Side-chain choices in a minibinder for an FdxN element excision controlling factor

The target was a bacterial FdxN element excision controlling factor protein, or possibly one domain of it. Its site combined strands bearing tyrosine, valine and histidine with part of a helix and several loops, one rich in lysine and another acidic.

Target sequence: MIKNNKMEKLERYRTCIKQLLTDYASLSPSDGEAETELVFDTDRDHYQVVYTGWKNRKPMYGCVLHLDIKGEKIWIQHDGTEIGIADELVKLGVPKSDIVLAFHEPLIRWYTGFAVG

Starting binder, a helical protein of 94 residues: HEEELREALRSILKAVGGGVNERIVEEIFRRLYVIVEERKGELKDMDDIFRVARMMFKVAKAIFEKNGIELTPRNSRYVYIKMVDFLYDVMNAQ

This is the structural model for those sequences.
Amino acid sequence: MIKNNKMEKLERYRTCIKQLLTDYASLSPSDGEAETELVFDTDRDHYQVVYTGWKNRKPMYGCVLHLDIKGEKIWIQHDGTEIGIADELVKLGVPKSDIVLAFHEPLIRWYTGFAVG
Amino acid sequence: HEEELREALRSILKAVGGGVNERIVEEIFRRLYVIVEERKGELKDMDDIFRVARMMFKVAKAIFEKNGIELTPRNSRYVYIKMVDFLYDVMNAQ
């Protein structure tokens, strides 16, 4: 019973992450110099949106979003979005206590209202 | 890069504002160009570009709203990506 509830929560979080990142990537303009690409490893719970392309004969590459599921919480390792992905997760029903702003050093996390780890 | 930023803003207003309004272009330009000049030396990689583009986006969004232009999520993404593209040019010109 407890293990089933844990697995149900983890699957819900996987679904939330995949949908949120897919929706984010789907809004990329068609006339942009670069693309946003989804990189999902559901076996290890690593989820990325990556910016790729070329402009003026130079490569454009960068991680826009990197989220992990770790310790039954969602770890935001990087957030380069204009919207702030943590608040979007909260809107989808993920409690702040299950979201770690991993791009902050641990001491700063105490003051954010999100999980420390 | 001044004229490049103005042209990006004109493209943005054409797409999201229903037409080019040079007064709004200049209002946004003046605020954004300060950010660009202060921070262009920080631009080493795409992470830096995303950070500065987010700053520029927040300022531009506020000025759009002051002028009655509400951004949809799609339009917000368009504005943001234009700023990313502009800063990429700035970074690579240095």
């Amino acid at each position: 019973m407890i293990k089933n509830n844990k697995m149900e929560k983890l699957e819900r979080y996987r679904t939330c992450i995949k949908q949120l990142l897919t929706d984010y990537a789907s809004l990329s303009p068609s006339d942009g110099e670069a693309e946003t690409e989804l990189v999902f490893d559901t076996d290890r719970d690593h989820y990325q949106v990556v910016y790729t392309g070329w402009k003026n004969r130079k490569p454009m590459y960068g991680c826009v979003l990197h989220l992990d599921i770790k310790g039954e919480k969602i770890w935001i390792q990087h957030d380069g979005t204009e919207i702030g992905i943590a608040d979007e997760l909260v809107k989808l029903g993920v409690p702040k206590s299950d979201i770690v702003l991993a791009f902050h050093e641990p001491l700063i996390r105490w003051y954010t209202g999100f999980a420390v780890g | 890069h001044e004229e490049e930023l103005r042209e990006a803003l004109r493209s943005i207003l054409k797409a999201v504002g229903g037409g080019v309004n040079e007064r709004i272009v200049e209002e946004i330009f003046r605020r954004l160009y300060v950010i660009v000049e202060e921070r262009k030396g920080e631009l080493k990689d795409m992470d830096d570009i995303f950070r500065v583009a987010r700053m520029m986006f927040k300022v531009a969004k506020a000025i759009f709203e002051k002028n009655g232009i509400e951004l949809t999520p799609r339009n917000s993404r368009y504005v943001y990506i234009k700023m990313v593209d502009f800063l990429y040019d700035v970074m690579n010109a240095q």

All structures and binding effects described here were computed, and none was measured. Mutations were always made in the binder, and each variant was compared with the running best, initially the starting design.

Trial 1 changed arginine 77 to serine in helix 4. The arginine had lain against target Tyr24 and Leu27, hydrogen bonding to the Tyr24 backbone and forming a salt bridge with Glu82. Predicted affinity decreased sharply. The variant could not be placed reliably, probably because serine was too short to span these residues.

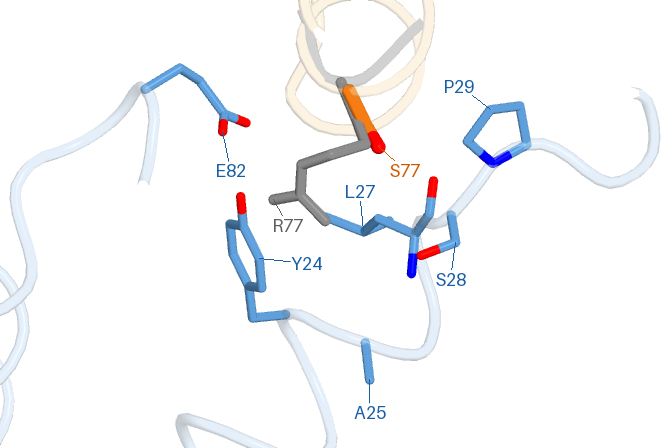
Arginine 77 to serine, overlaid on the earlier pose near target Tyr24, Leu27 and Glu82, with the old side chain gray, the new orange and target residues blue. Here and below, any dashes link polar atoms that lie close in one sampled model; the discussion ignores those that don't recur across predictions.

Trial 2 changed methionine 46 to phenylalanine in helix 3, where the methionine had touched target Tyr51, Tyr61 and Gly62. Predicted affinity was about the same, and the starting design stayed. The ring traded Tyr51 for target Met60, suggesting that either hydrophobic side chain could cover this patch.

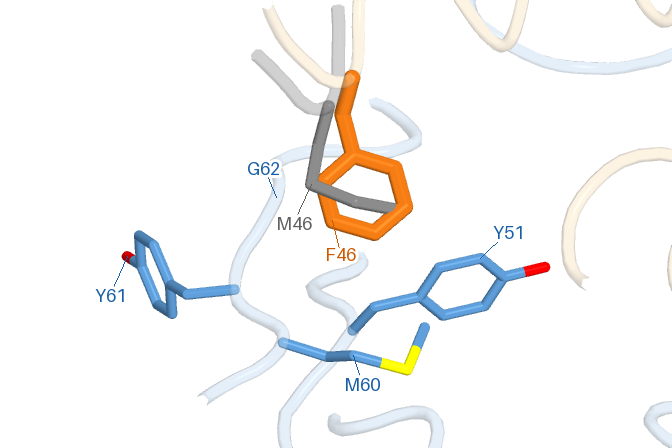
Methionine 46 to phenylalanine beside target Tyr51, Met60, Tyr61 and Gly62.

Trial 3 combined aspartate 47 to leucine, phenylalanine 50 to asparagine and proline 73 to tryptophan. In helix 3, Asp47 had touched target His78, and Phe50 had covered target Tyr51, Val64 and Gly80. In helix 4, Pro73 had grazed target Leu27. By the model, the variant was far less likely to bind. No dependable pose emerged. Losing the hydrophobic Phe50 ring was a plausible cause, though the three effects could not be separated.

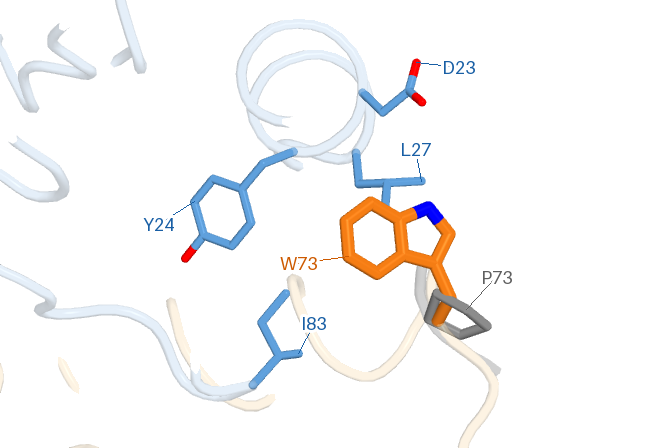
Proline 73 to tryptophan, overlaid on the earlier pose near target Tyr24, Leu27 and Ile83.

Trial 4 changed arginine 77 to alanine, again replacing the link between target Tyr24, Leu27 and Glu82. This was predicted to diminish binding greatly. As with serine, the pose was uncertain, so the position seemed to need more reach than a small residue offered.

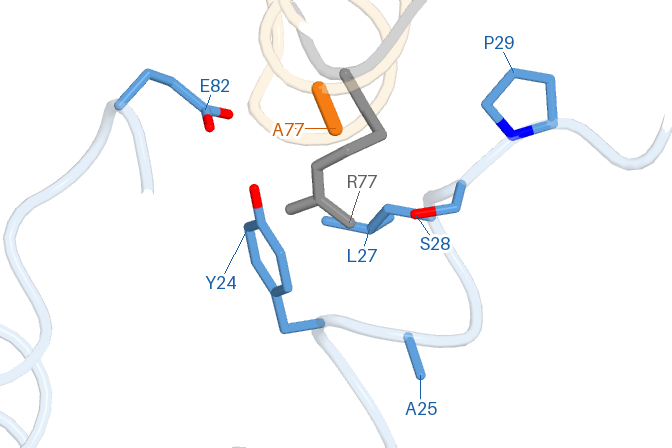
Arginine 77 to alanine near target Tyr24, Leu27 and Glu82.

Trial 5 combined arginine 54 to glutamine, arginine 77 to histidine and tyrosine 88 to phenylalanine. Arg54 in helix 3 had only brushed target Asp79, Thr81 and Gly84, while Arg77 had bridged target Tyr24 and Glu82. Tyr88 in helix 4 had rested on target Lys55, Lys58 and Met60 and hydrogen bonded to that loop's backbone. The variant was far superior by the score and became the running best.

In a shifted pose, Gln54 hydrogen bonded to target Glu82 and the backbone of Asp79 and Gly80. His77 kept contact with target Tyr24 and bonded to Thr36 and the Leu27 backbone, while Phe88 lay across target Lys55, Lys58, Pro59 and Met60. An amide suits exposed backbone, and a phenyl ring suits the nonpolar stems of lysines, but no single mutation could be credited.

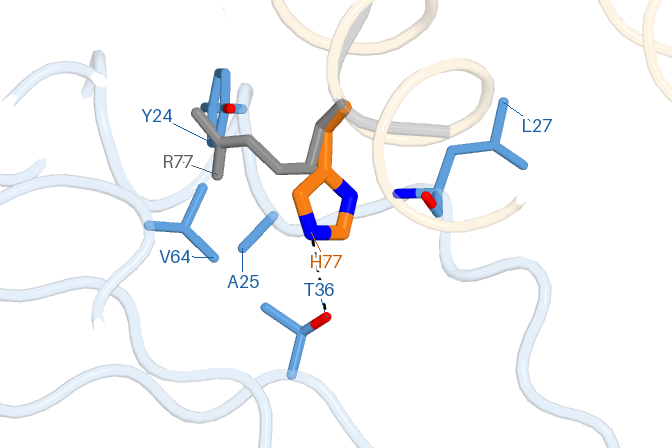
Arginine 77 to histidine near target Tyr24, Leu27 and Thr36, with the old binder overlaid on the new pose.

Trial 6 paired aspartate 85 to tryptophan with phenylalanine 88 to aspartate, both in helix 4. Asp85 had hydrogen bonded to target Tyr51 and Lys55, close to the like-charged Asp31, and Phe88 had covered the lysine loop. Predicted affinity decreased steeply. Trp85 reached target Pro29, Asp31 and Lys55, but Asp88 made only a hydrogen bond to target Asn56. The lost ring packing may have outweighed whatever tryptophan added.

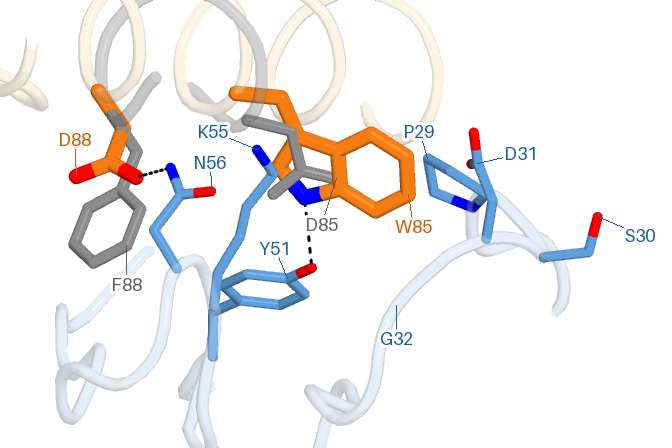
Aspartate 85 to tryptophan and phenylalanine 88 to aspartate near target Asp31, Tyr51, Lys55 and Asn56.

Trial 7 changed phenylalanine 50 to tryptophan and glutamine 54 to tyrosine. Phe50 had sat on target Tyr51, Tyr61 and Gly62, and Gln54 had bonded to the acidic loop. The pair was far inferior by the score. The model found no convincing arrangement, perhaps because the larger rings crowded helix 3 away from the target.

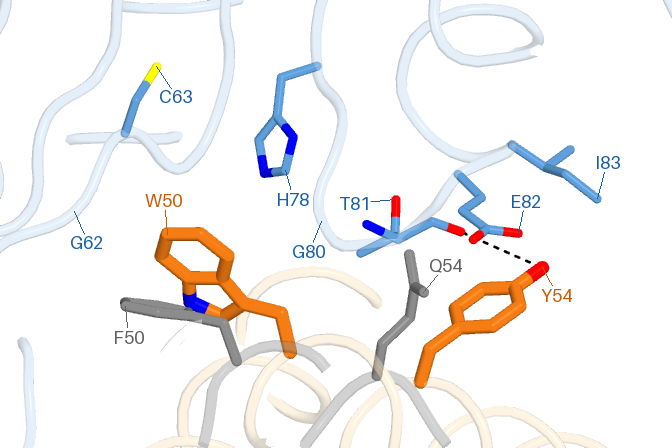
Phenylalanine 50 to tryptophan and glutamine 54 to tyrosine near target Gly62, His78, Gly80 and Glu82.

Trial 8 combined phenylalanine 50 to isoleucine with lysine 61 to arginine in helix 3. Phe50 had occupied the patch around target Tyr51, whereas Lys61 had no lasting contact. Binding became much less likely, by the model. Ile50 only skimmed target Cys63 and His78, and Arg61 scarcely reached target Thr81 and Glu82. The shorter, branched isoleucine probably could not replace the flat ring.

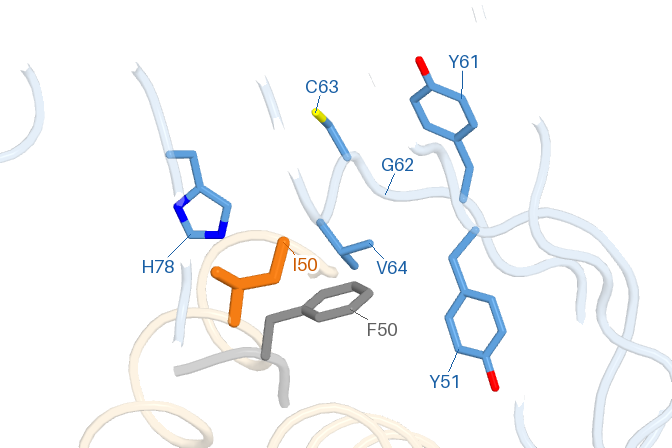
Phenylalanine 50 to isoleucine among target Tyr51, Tyr61, Cys63 and His78.

Trial 9 changed methionine 46 to tyrosine, lysine 82 to phenylalanine and asparagine 92 to glutamate. Met46 had touched target Met60. In helix 4, Lys82 had met target Pro29 and Asn92 had hydrogen bonded to target Lys58. Together the mutations were predicted to diminish binding severely. Without a trustworthy pose, the contacts could not explain why.

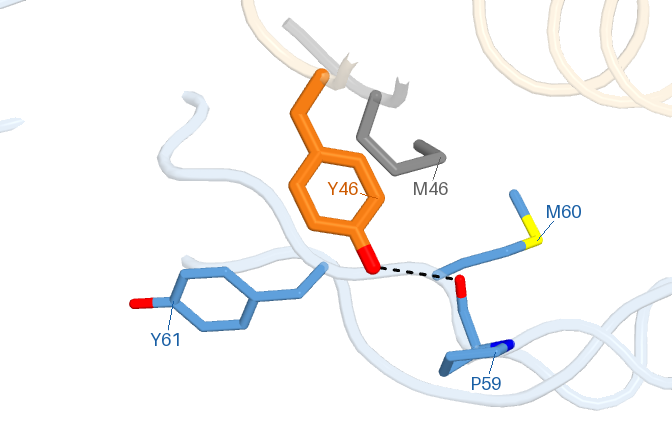
Methionine 46 to tyrosine beside target Pro59, Met60 and Tyr61.

Trial 10 changed proline 73 to histidine and lysine 82 to isoleucine, replacing residues that had touched target Glu88 and Pro29, respectively. Predicted affinity decreased greatly. His73 met target Ile85 and Glu88, but Ile82 found no steady partner, and binder Gln54 and Arg74 each lost a hydrogen bond. These peripheral changes may have disturbed the seating of both helices.

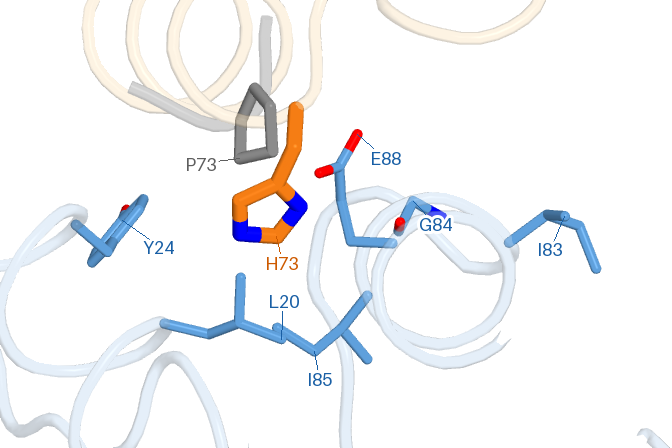
Proline 73 to histidine near target Tyr24, Ile85 and Glu88.

Trial 11 combined glutamine 54 to methionine, phenylalanine 88 to asparagine and asparagine 92 to histidine. Gln54 had bonded to the target's acidic loop, while Phe88 and Asn92 had held its lysine loop. By the score, the variant was far inferior. Its placement was unresolved, plausibly because removing both the glutamine amide and the phenyl ring weakened separate anchors at once.

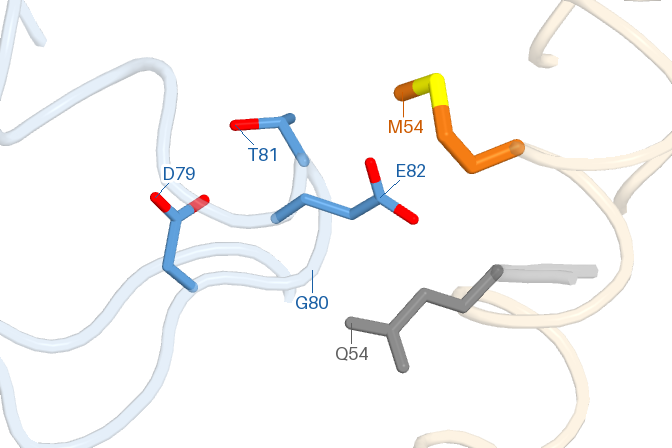
Glutamine 54 to methionine beside target Asp79, Gly80, Thr81 and Glu82.

Trial 12 changed aspartate 89 to asparagine in helix 4, where the aspartate had formed a salt bridge with target Lys55. The mutation was predicted to boost binding and was carried forward. Asn89 only grazed target Lys55 and Asn56, while binder Phe50 left target Tyr61 and gained Cys63 and Val64. Exposed salt bridges often contribute little, and the altered packing may have more than repaid this one's loss.

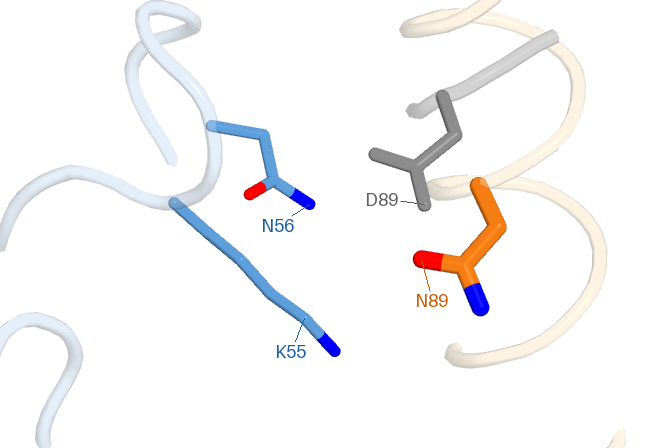
Aspartate 89 to asparagine beside target Lys55 and Asn56.

Trial 13 paired aspartate 85 to asparagine with phenylalanine 88 to arginine. Asp85 had now been the salt-bridge partner of target Lys55, with Phe88 lying along the same loop. The model rated the variant far less likely to bind. It gave no reliable pose, and removing a negative charge while adding a positive one near the lysines probably worked against association.

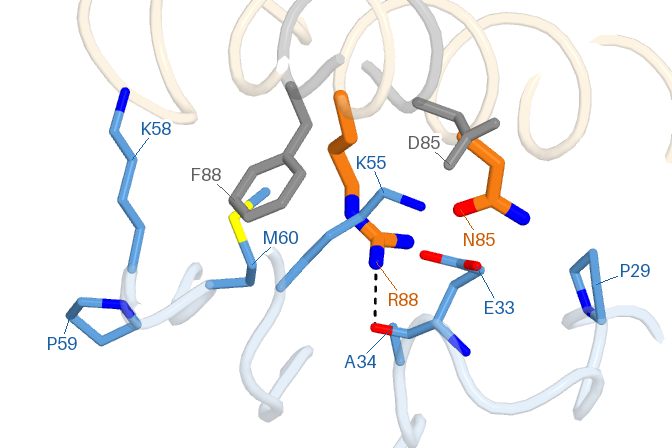
Aspartate 85 to asparagine and phenylalanine 88 to arginine near target Lys55, Lys58 and Met60.

Trial 14 changed glutamine 54 to arginine, proline 73 to lysine and phenylalanine 88 to tyrosine. Gln54 had bonded to the target's Gly80 backbone, Pro73 had touched target Gly84, Asp87 and Glu88, and Phe88 had covered the lysine loop. A large decrease in predicted affinity followed. The pose shifted, with Arg54 bonding to the target's Asp79 backbone and Lys73 meeting target Leu27. Tyr88 bonded to the target's Pro59 backbone but lost Lys55. Restoring two starting residues may have undone part of trial 5, although Lys73 could also have been responsible.

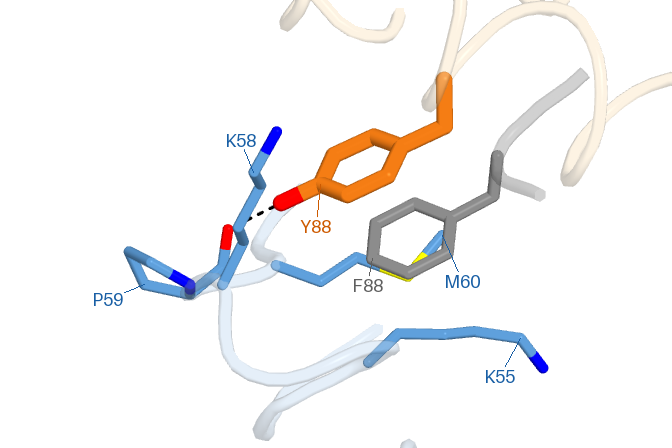
Phenylalanine 88 to tyrosine beside target Lys55, Lys58, Pro59 and Met60.

Trial 15 combined leucine 13 to lysine in helix 1 with aspartate 47 to asparagine. Neither old residue had steadily contacted the target in the running best. Predicted affinity increased, and both mutations were kept. In a shifted pose, Asn47 rested on target His78 and Gln54 regained its bond to the target's Asp79 backbone. Lys13 stayed off the interface, making the neutral amide the likelier contributor, though neither mutation was tested alone.

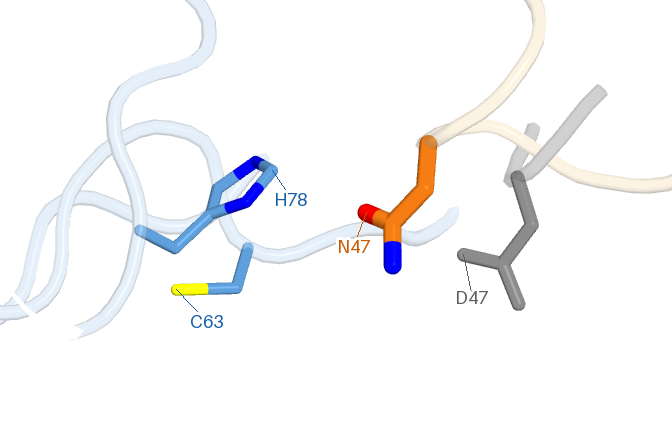
Aspartate 47 to asparagine near target Cys63 and His78.

Trial 16 changed asparagine 92 to tryptophan near the end of helix 4, where the asparagine had leaned on target Lys58. The result was far inferior by the score. Trp92 touched target Asn56 as well as Lys58, but the binder moved and Gln54 lost its bonds to the backbone of target Asp79 and Thr81. Bulk at one edge apparently cost hydrogen bonds across the site.

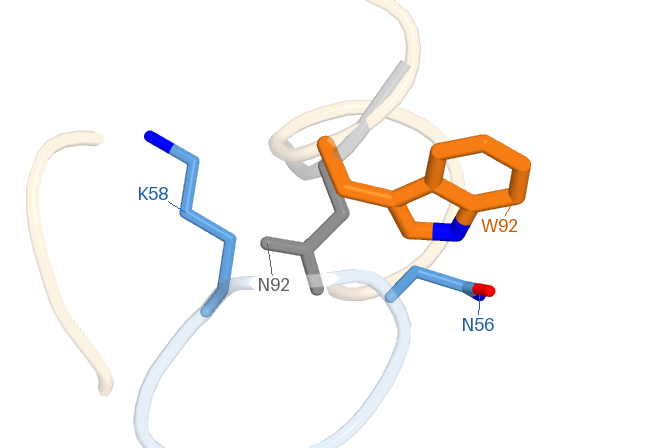
Asparagine 92 to tryptophan near target Asn56 and Lys58, with the old binder overlaid on the new pose.

Trial 17 changed serine 76 to alanine and isoleucine 81 to valine in helix 4. The old residues had lightly touched target Glu82 and Tyr51, respectively. Predicted affinity was essentially unchanged, and the running best stood. Both contacts remained faint, suggesting that these positions contributed little.

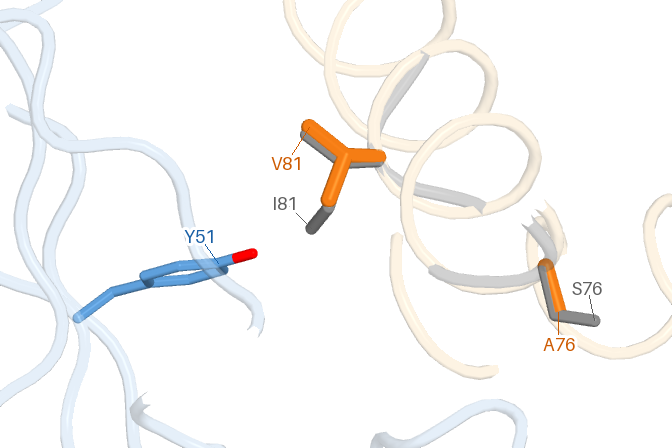
Serine 76 to alanine and isoleucine 81 to valine, shown with target Tyr51.

Trial 18 combined aspartate 85 to serine with phenylalanine 88 to histidine. Asp85 had paired with target Lys55, and Phe88 had spanned target Lys55, Lys58, Pro59 and Met60. The mutations were predicted to diminish binding greatly. Ser85 merely brushed target Asp31, while His88 kept only Lys55 and Met60. The missing salt bridge, the smaller and more polar ring, or both probably accounted for the loss.

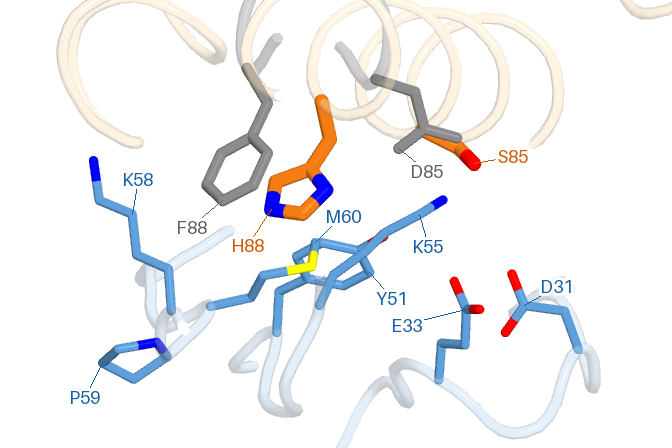
Aspartate 85 to serine and phenylalanine 88 to histidine near target Asp31, Lys55 and Met60.

The best design overall came from trial 15 and carried Lys13, Asn47, Gln54, His77, Phe88 and Asn89. It was far superior to the start by the score, and its interface was predicted with confidence.

Final sequence: HEEELREALRSIKKAVGGGVNERIVEEIFRRLYVIVEERKGELKDMNDIFRVAQMMFKVAKAIFEKNGIELTPRNSHYVYIKMVDFLFNVMNAQ

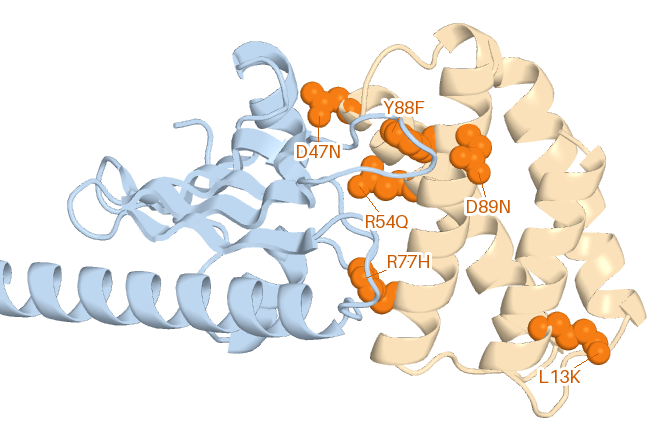
The final complex, with the target pale blue, the binder pale orange and side chains that differ from the start as orange spheres.

For this target, the predictions favored hydrophobic anchors on helices 3 and 4, bordered by polar side chains of moderate size. Binder Phe50, assisted by methionine or phenylalanine at 46, covered the patch around target Tyr51, and Phe88 lay along the lysine loop. At the acidic loop, the binder's Gln54 amide and Tyr80 bonded to backbone while Phe57 rested on target Glu82. Position 77 called for a polar side chain, such as histidine, able to reach target Tyr24. The preferred design kept Asp85 opposite target Lys55 but had neutral amides at 47, 89 and 92.

The clearest things to avoid, from single mutations, were small residues at 77 and tryptophan at 92. The predictions also disfavored every variant that replaced Phe50, Gln54, Pro73, Lys82, Asp85 or Phe88, although those changes always came in combination, leaving their individual costs uncertain.